Designing a minibinder for a ferric uptake regulator

The starting design is a helical minibinder of 94 residues that rests its third and fourth helices against a Fur family transcriptional regulator, the ferric uptake regulator. All structures and binding outcomes here are computed rather than measured.

Target sequence: MAVDREQFKQLLKDNGLKITNQRLLVLEALASCPDKHLTAEEIYEMVKAGYPEIGLATVYRTIQLLLELNLIDRINLDDGFVRYEIGNVGLGTAEHHHHHLICVNCGKVISFKDDLLEELEEKIMETTGFHVMDHEVKLYGRCAECGGKLIEEERN

Starting binder: SEFDSADMIAILERLAAKVEKKLSPRARKELRKIIKRLKKAVKDKDKKKVRRPIGFLFMLAFSAGGDDPDIAAFIAFLEKLLNDEEILKRFIRN

Predicted starting complex, target first:
Amino acid sequence: MAVDREQFKQLLKDNGLKITNQRLLVLEALASCPDKHLTAEEIYEMVKAGYPEIGLATVYRTIQLLLELNLIDRINLDDGFVRYEIGNVGLGTAEHHHHHLICVNCGKVISFKDDLLEELEEKIMETTGFHVMDHEVKLYGRCAECGGKLIEEERN
Amino acid sequence: SEFDSADMIAILERLAAKVEKKLSPRARKELRKIIKRLKKAVKDKDKKKVRRPIGFLFMLAFSAGGDDPDIAAFIAFLEKLLNDEEILKRFIRN
């Protein structure tokens, strides 16, 4: 716990930012659920638990600042739900693209790293000479909880 | 006050029009899209759907630079809507 907070303090300092309670609490909220992508409202409720006087505008301002510094990432879903996650915060820990699986029933977003597309990109390079520089994959479907329920209902 | 006597969506649109002139073409398109969604949410009387577009407008305006007086006025209006439940209720009531 203290080590994680000290890491966030150092991260803010390294990016020229004043260390404030609201900035630490936003980062800690995102870090507490590494596989969960939080909406601004969810971040607000979590931060409010530790800082009751915080206003929603302050949370949005903090999110925007952290986005501009690439300390967090935005997941823009065309369904009107925008979510945020901790970005690549350490040197040499540059993870490549996360595939995003979006449940159309409950809105859950799941990060998936098994990048089959690297094999496809190599094949494309080999067969066409096209040099792939970047990709992004969003798949829409039903999560295990929603998909499992649907399958069970269909069997009955 | 101004918030008591006027259509608050009209106030938002007038402020946004001044800001729009100072945005890149891409940001301008995004601004219009968010305002359209906001107006629909207000017609539907859905408070949860209203707050989110206001937050996105706030973030867009904040990133565009608060030094400009028109952008600063837009930010201030949006901040009131985000932080003041009574002002938000008046915004939706129309």
């Amino acid at each position: 716990m203290a080590v994680d907070r000290e890491q966030f303090k150092q991260l803010l300092k390294d990016n020229g930012l004043k260390i404030t309670n609201q900035r630490l609490l936003v980062l800690e909220a995102l870090a507490s659920c590494p596989d969960k992508h939080l909406t601004a409202e969810e971040i607000y409720e979590m931060v409010k638990a530790g800082y009751p006087e915080i206003g929603l505008a302050t949370v949005y301002r903090t999110i925007q600042l952290l986005l501009e510094l690439n300390l967090i990432d935005r997941i823009n879903l065309d369904d009107g739900f925008v979510r945020y996650e901790i970005g690549n915060v350490g040197l040499g820990t540059a993870e490549h693209h996360h595939h995003h699986l979006i449940c159309v029933n409950c809105g859950k977003v799941i990060s998936f790293k098994d990048d089959l597309l690297e094999e496809l990109e190599e094949k494309i390079m080999e067969t066409t000479g096209f040099h792939v520089m970047d990709h992004e994959v969003k798949l829409y479907g039903r999560c295990a909880e929603c998909g499992g329920k649907l399958i069970e209902e269909e069997r009955n | 006050s101004e918030f008591d006597s006027a259509d608050m969506i009209a106030i938002l649109e007038r402020l946004a029009a001044k800001v729009e002139k100072k945005l890149s073409p891409r940001a301008r398109k995004e601004l219009r899209k968010i305002i359209k969604r906001l107006k629909k949410a207000v017609k539907d009387k859905d408070k949860k759907k209203v707050r989110r577009p206001i937050g996105f407008l706030f973030m867009l305006a904040f990133s565009a630079g608060g030094d400009d007086p028109d952008i600063a006025a837009f930010i201030a209006f949006l901040e009131k809507l985000l932080n003041d439940e009574e002002i938000l209720k008046r915004f939706i009531r129309n």

From the binder's third helix, Phe58, Met59, Phe62 and Ser63 cover the target helix bearing Ala57, Tyr60, Arg61 and Gln64. Binder Phe56 touches target Val82, and binder Arg52 pairs with target Glu41. From the fourth helix, Glu79 pairs with target Arg61, while Leu82 and Asn83 meet target Leu56 and Ala57. Each variant makes replacements in the binder and is compared with the incumbent, the best design so far.

What does p.Ala27Arg do in the second helix? It is predicted to be neutral. Neither side chain holds a contact with the target, and the starting design remains the incumbent.

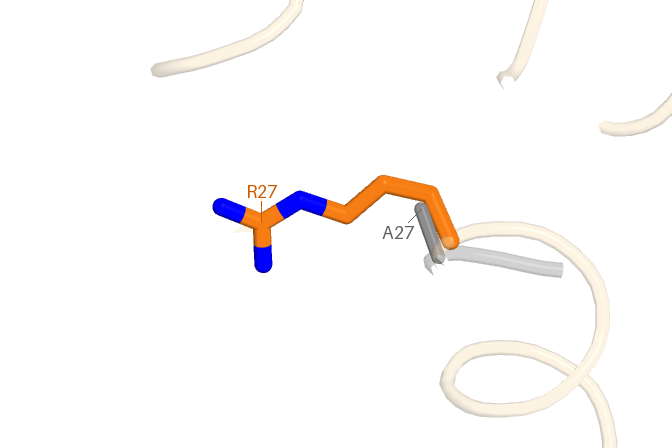
p.Ala27Arg has no target residue near enough to draw; close-ups show old side chains in gray, new ones in orange and target residues in blue. Each close-up shows one of several predicted models, with close polar atoms joined by dashes; some don't hold up in repeat predictions, and the text doesn't count them.

How do p.Phe56Tyr and p.Lys80Ala fare together? They are predicted to diminish binding and are dropped. Phe56 lay against target Val82, whereas Lys80 had no lasting partner. The variant cannot be placed reliably, so neither replacement can be singled out.

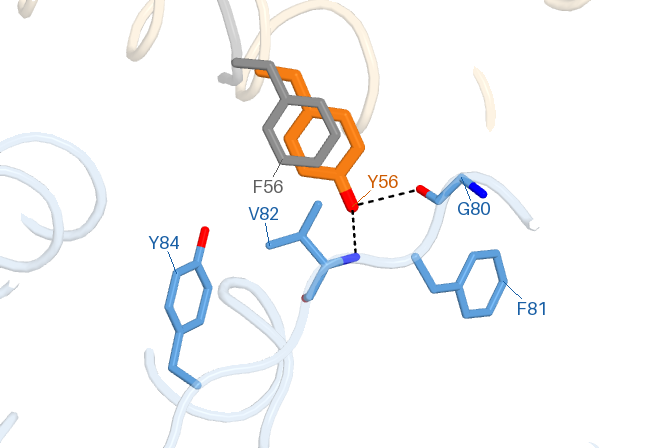
p.Phe56Tyr with target Gly80, Phe81, Val82 and Tyr84.

What about p.Phe58Ile, p.Met59Tyr and p.Leu82Trp? This variant is expected to be a much weaker binder. All the original side chains touched target Tyr60, and no dependable pose emerges without them. Reshaping so much of the hydrophobic center at once may spoil its fit.

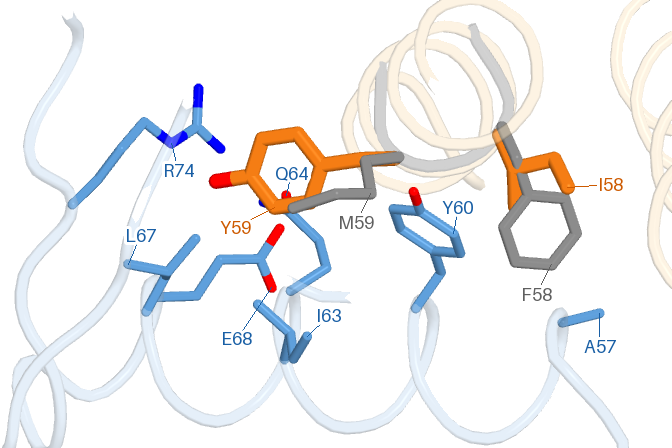
p.Met59Tyr and p.Phe58Ile, laid onto the earlier design's pose, near target Ala57, Tyr60, Ile63 and Gln64.

What follows from p.Pro53Lys, p.Gly66Glu and p.Asn83Asp? The combination is predicted to boost binding and becomes the incumbent. Glu66, in a loop, adds a salt bridge to target Arg61, and Lys53 grazes target Gly80. Asp83 keeps the asparagine's hydrogen bonds to the backbone of target Leu56 and Ala57, at the start of a helix, where negative charge is generally welcome. Binder Arg51 also reaches target Leu56. Any of these could contribute.

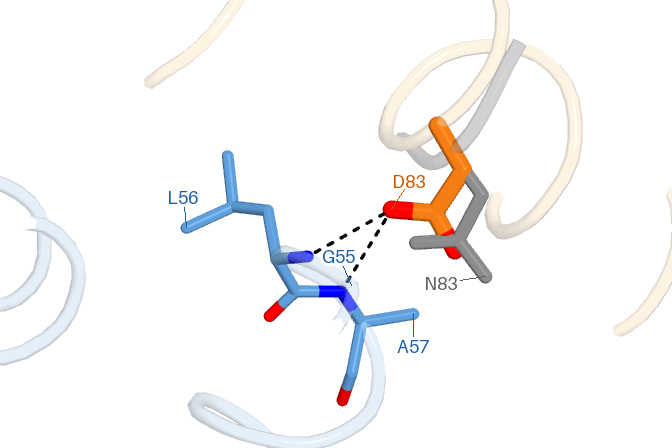
p.Asn83Asp with target Gly55, Leu56 and Ala57.

How does the third helix take p.Met59Gln? The variant is predicted to bind more weakly, so methionine stays. Met59 nestled against target Tyr60, Gln64 and Tyr84. Glutamine keeps Tyr60 and hydrogen-bonds to Tyr84 but loses Gln64, suggesting that in this setting the polar bond does not repay the lost packing.

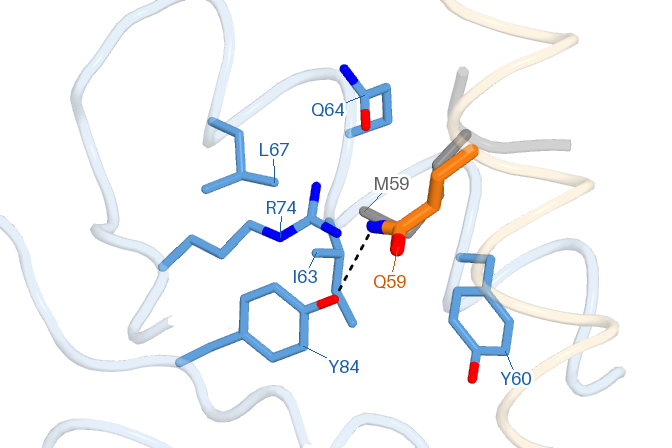
p.Met59Gln with target Tyr60, Ile63, Gln64 and Tyr84.

What is the effect of p.Lys53Leu with p.Glu66Leu? The pair is predicted to be deleterious and is discarded. Neither leucine engages the target. Losing the salt bridge from Glu66 to target Arg61 probably matters more than losing Lys53's faint touch on target Gly80.

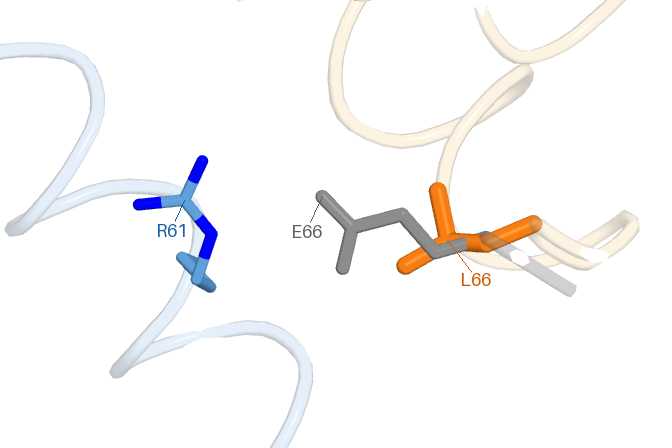
p.Glu66Leu with target Arg61.

And p.Phe56Tyr with p.Phe58Leu? This variant is expected to be a stronger binder and takes over as incumbent. Tyr56 stays against target Val82 and adds a hydrogen bond to its backbone, which phenylalanine's ring cannot make. The smaller Leu58 keeps target Ala57 but gives up Tyr60 and Arg61, and binder Arg51 leaves target Leu56. Since tyrosine also appeared in a losing variant, its value may depend on the accompanying residues.

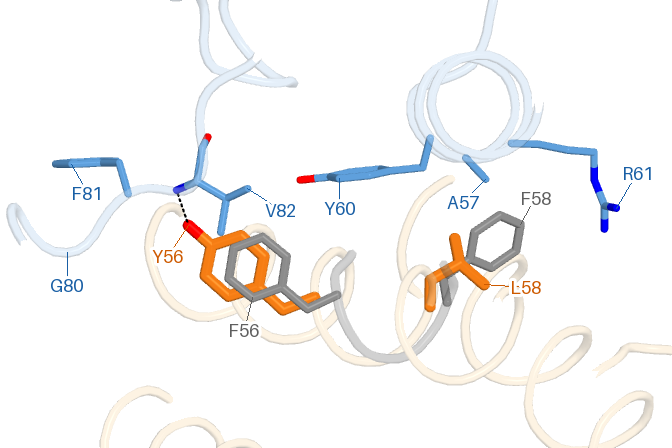
p.Phe56Tyr and p.Phe58Leu with target Ala57, Tyr60, Arg61 and Val82.

What comes of p.Tyr56Met, p.Phe62Asp and p.Asp83Arg? Together they are predicted to be severely damaging. No reliable pose is found. Methionine cannot reproduce Tyr56's hydrogen bond, aspartate removes a ring that covered target Tyr60, Arg61 and Gln64, and arginine is ill suited to replace Asp83 as a hydrogen-bond acceptor. The blame cannot be apportioned from this variant.

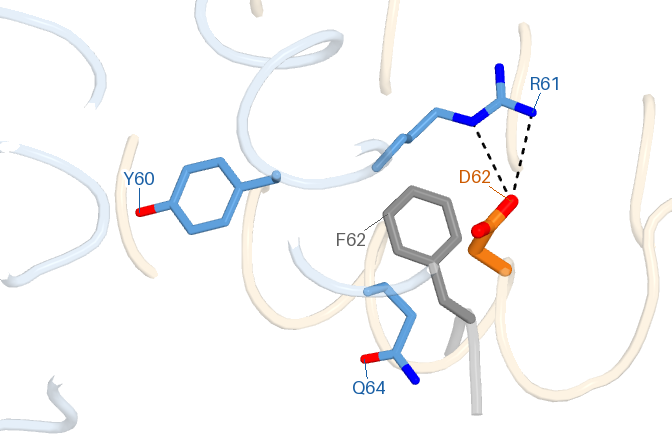
p.Phe62Asp with target Tyr60, Arg61 and Gln64.

What happens with p.Gly55Phe in the third helix? It is predicted to diminish binding sharply. Binder Gly55 only brushed target Tyr60, yet the variant has no convincing pose. Glycine probably leaves room for a close approach that a ring obstructs.

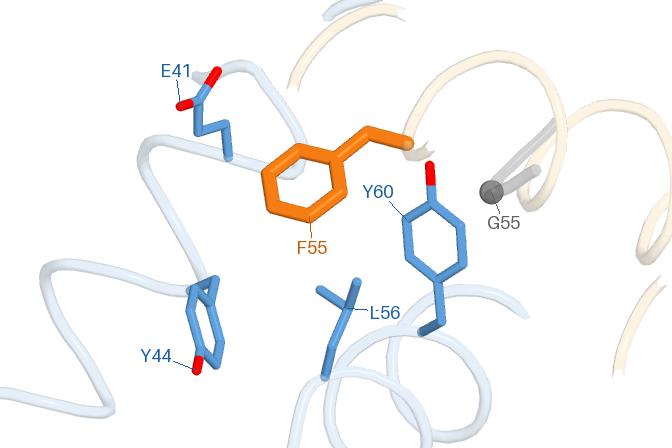
p.Gly55Phe with target Glu41, Tyr44, Leu56 and Tyr60.

How does p.Phe62Asp do alone? It is predicted to be beneficial, giving a new incumbent. Aspartate trades the ring's packing for a salt bridge to target Arg61, whose positive charge seems better served by an acid. Binder Tyr56, Leu58 and Met59 gain contact with target Tyr60, Arg61 and Tyr84, respectively, while binder Leu82 loses Tyr60. The earlier setback involving this aspartate thus probably arose from its companions.

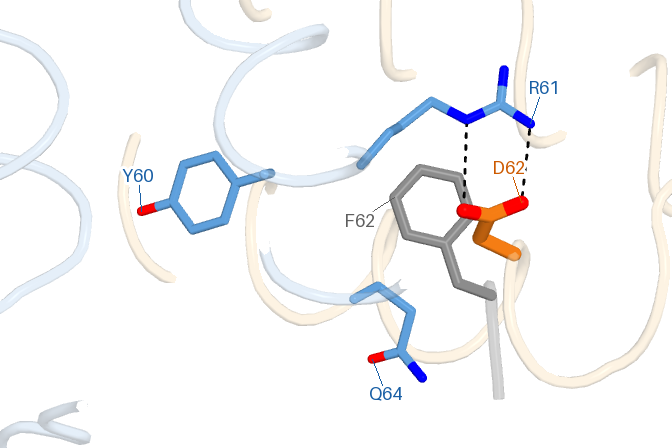
p.Phe62Asp with target Tyr60, Arg61 and Gln64.

What do p.Ile35Val, p.Lys53Met and p.Glu66Asp bring? They are predicted to be tolerated, with no gain, and the incumbent stands. Positions 35 and 53 have no steady target partner before or after. Asp66 preserves the salt bridge to target Arg61, against which binder Asp62 now also rests. Charge appears to matter more than length at position 66.

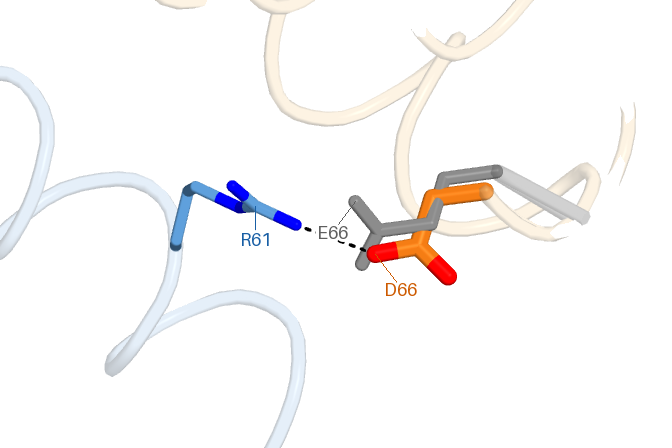
p.Glu66Asp with target Arg61.

What of p.Phe3Trp in the first helix? Predicted binding is essentially unchanged. Neither ring engages the target, and phenylalanine stays.

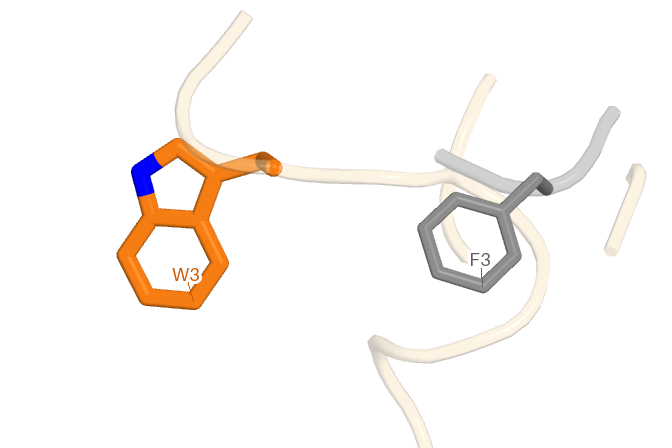
p.Phe3Trp, with the old binder laid onto the new pose and no target residue close enough to draw.

How do p.Arg52Trp and p.Gly55Val turn out? The variant is predicted to bind far more weakly, and its placement is uncertain. Tryptophan cannot keep Arg52's salt bridge to target Glu41, and it alters the side chain lying against target Phe81. Valine, like phenylalanine before it, may crowd target Tyr60, which could be enough to explain the loss.

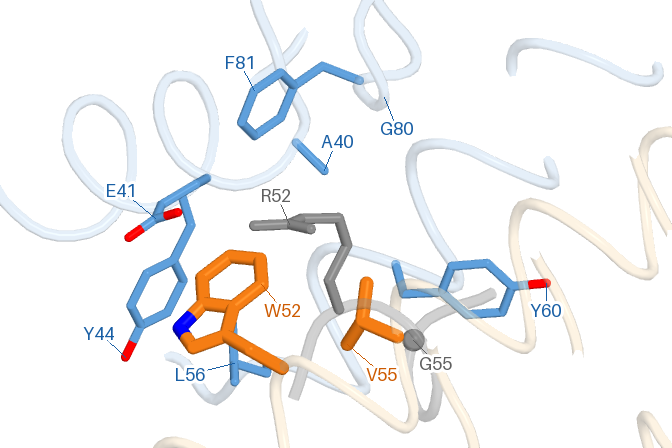
p.Arg52Trp and p.Gly55Val with target Glu41, Tyr60 and Phe81.

What results from p.Asp62Gly, p.Ile75Ala and p.Asp83Leu? The set is predicted to be strongly deleterious, and it yields no trustworthy pose. Glycine removes a salt bridge to target Arg61, which Ile75 touched only lightly. Leucine's side chain cannot hydrogen-bond to the backbone of target Leu56 and Ala57. The lost polar contacts are plausible causes, though neither position is isolated.

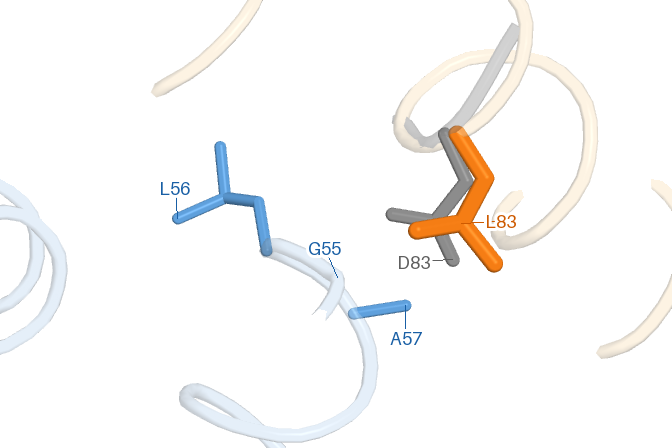
p.Asp83Leu, laid onto the earlier design's pose, with target Gly55, Leu56 and Ala57.

What about p.Glu20Ala, p.Val50Ala and p.Met59Gln? This combination is predicted to be neutral and is not kept. Positions 20 and 50 make no lasting target contact. Gln59 loses target Ile63 but hydrogen-bonds to Tyr84 and the Tyr60 backbone, and this time retains Gln64, which may explain why it fares better than before. Binder Arg52 loses its salt bridge to target Glu41, suggesting that this pairing is dispensable here.

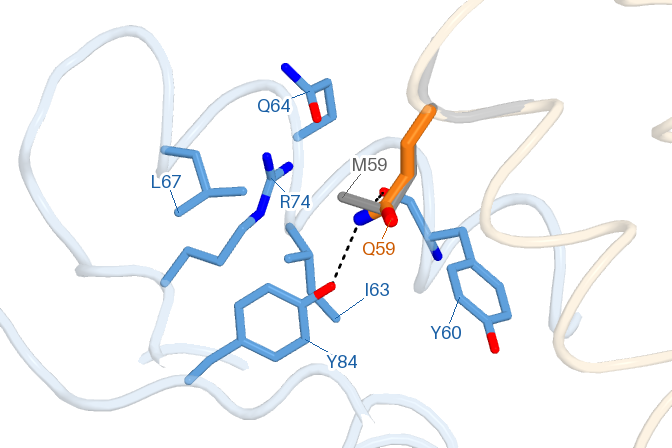
p.Met59Gln with target Tyr60, Ile63, Gln64 and Tyr84.

Where do p.Ala17Gly, p.Ala27Arg and p.Ile71Val lead? The variant is expected to bind about as well as the incumbent, which stays. These positions, in the first, second and fourth helices, have no steady target contact in either design.

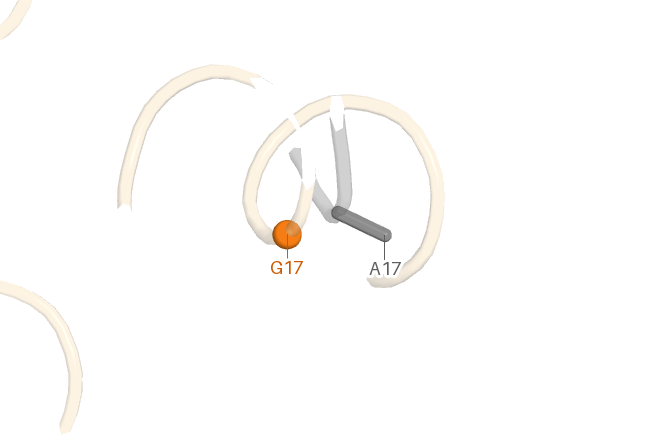
p.Ala17Gly, with no target residue near enough to draw.

The best design overall carries p.Pro53Lys, p.Phe56Tyr, p.Phe58Leu, p.Phe62Asp, p.Gly66Glu and p.Asn83Asp. It is predicted to bind far more tightly than the start, with a confidently modelled interface.

Final binder: SEFDSADMIAILERLAAKVEKKLSPRARKELRKIIKRLKKAVKDKDKKKVRRKIGYLLMLADSAGEDDPDIAAFIAFLEKLLDDEEILKRFIRN

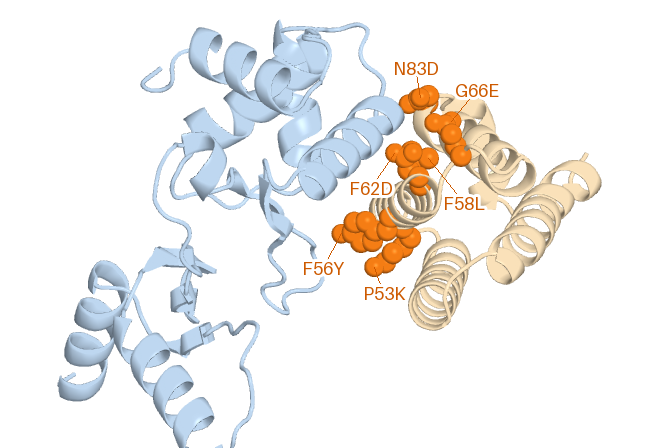
The final complex, with the target pale blue, the binder pale orange and side chains that differ from the start as orange spheres.

The predictions favor a binder that surrounds target Arg61 with acids: Asp62, Glu79 and either glutamate or aspartate at position 66. Beside them, binder Leu58, Met59 and Leu82 supply hydrophobic cover along the target helix from Leu56 to Gln64, with methionine more dependable than glutamine at 59. At the edges, the best design uses Asp83 to hydrogen-bond to the backbone of target Leu56 and Ala57, Tyr56 to reach the backbone of target Val82, and Arg52 to meet target Glu41 and Phe81.

The predictions argue against bulk at binder Gly55 and, less directly, against losing the acid at 66, putting arginine or leucine at 83, or placing larger rings at 59 and 82 together. The replacements tried in the first and second helices offer no predicted gain.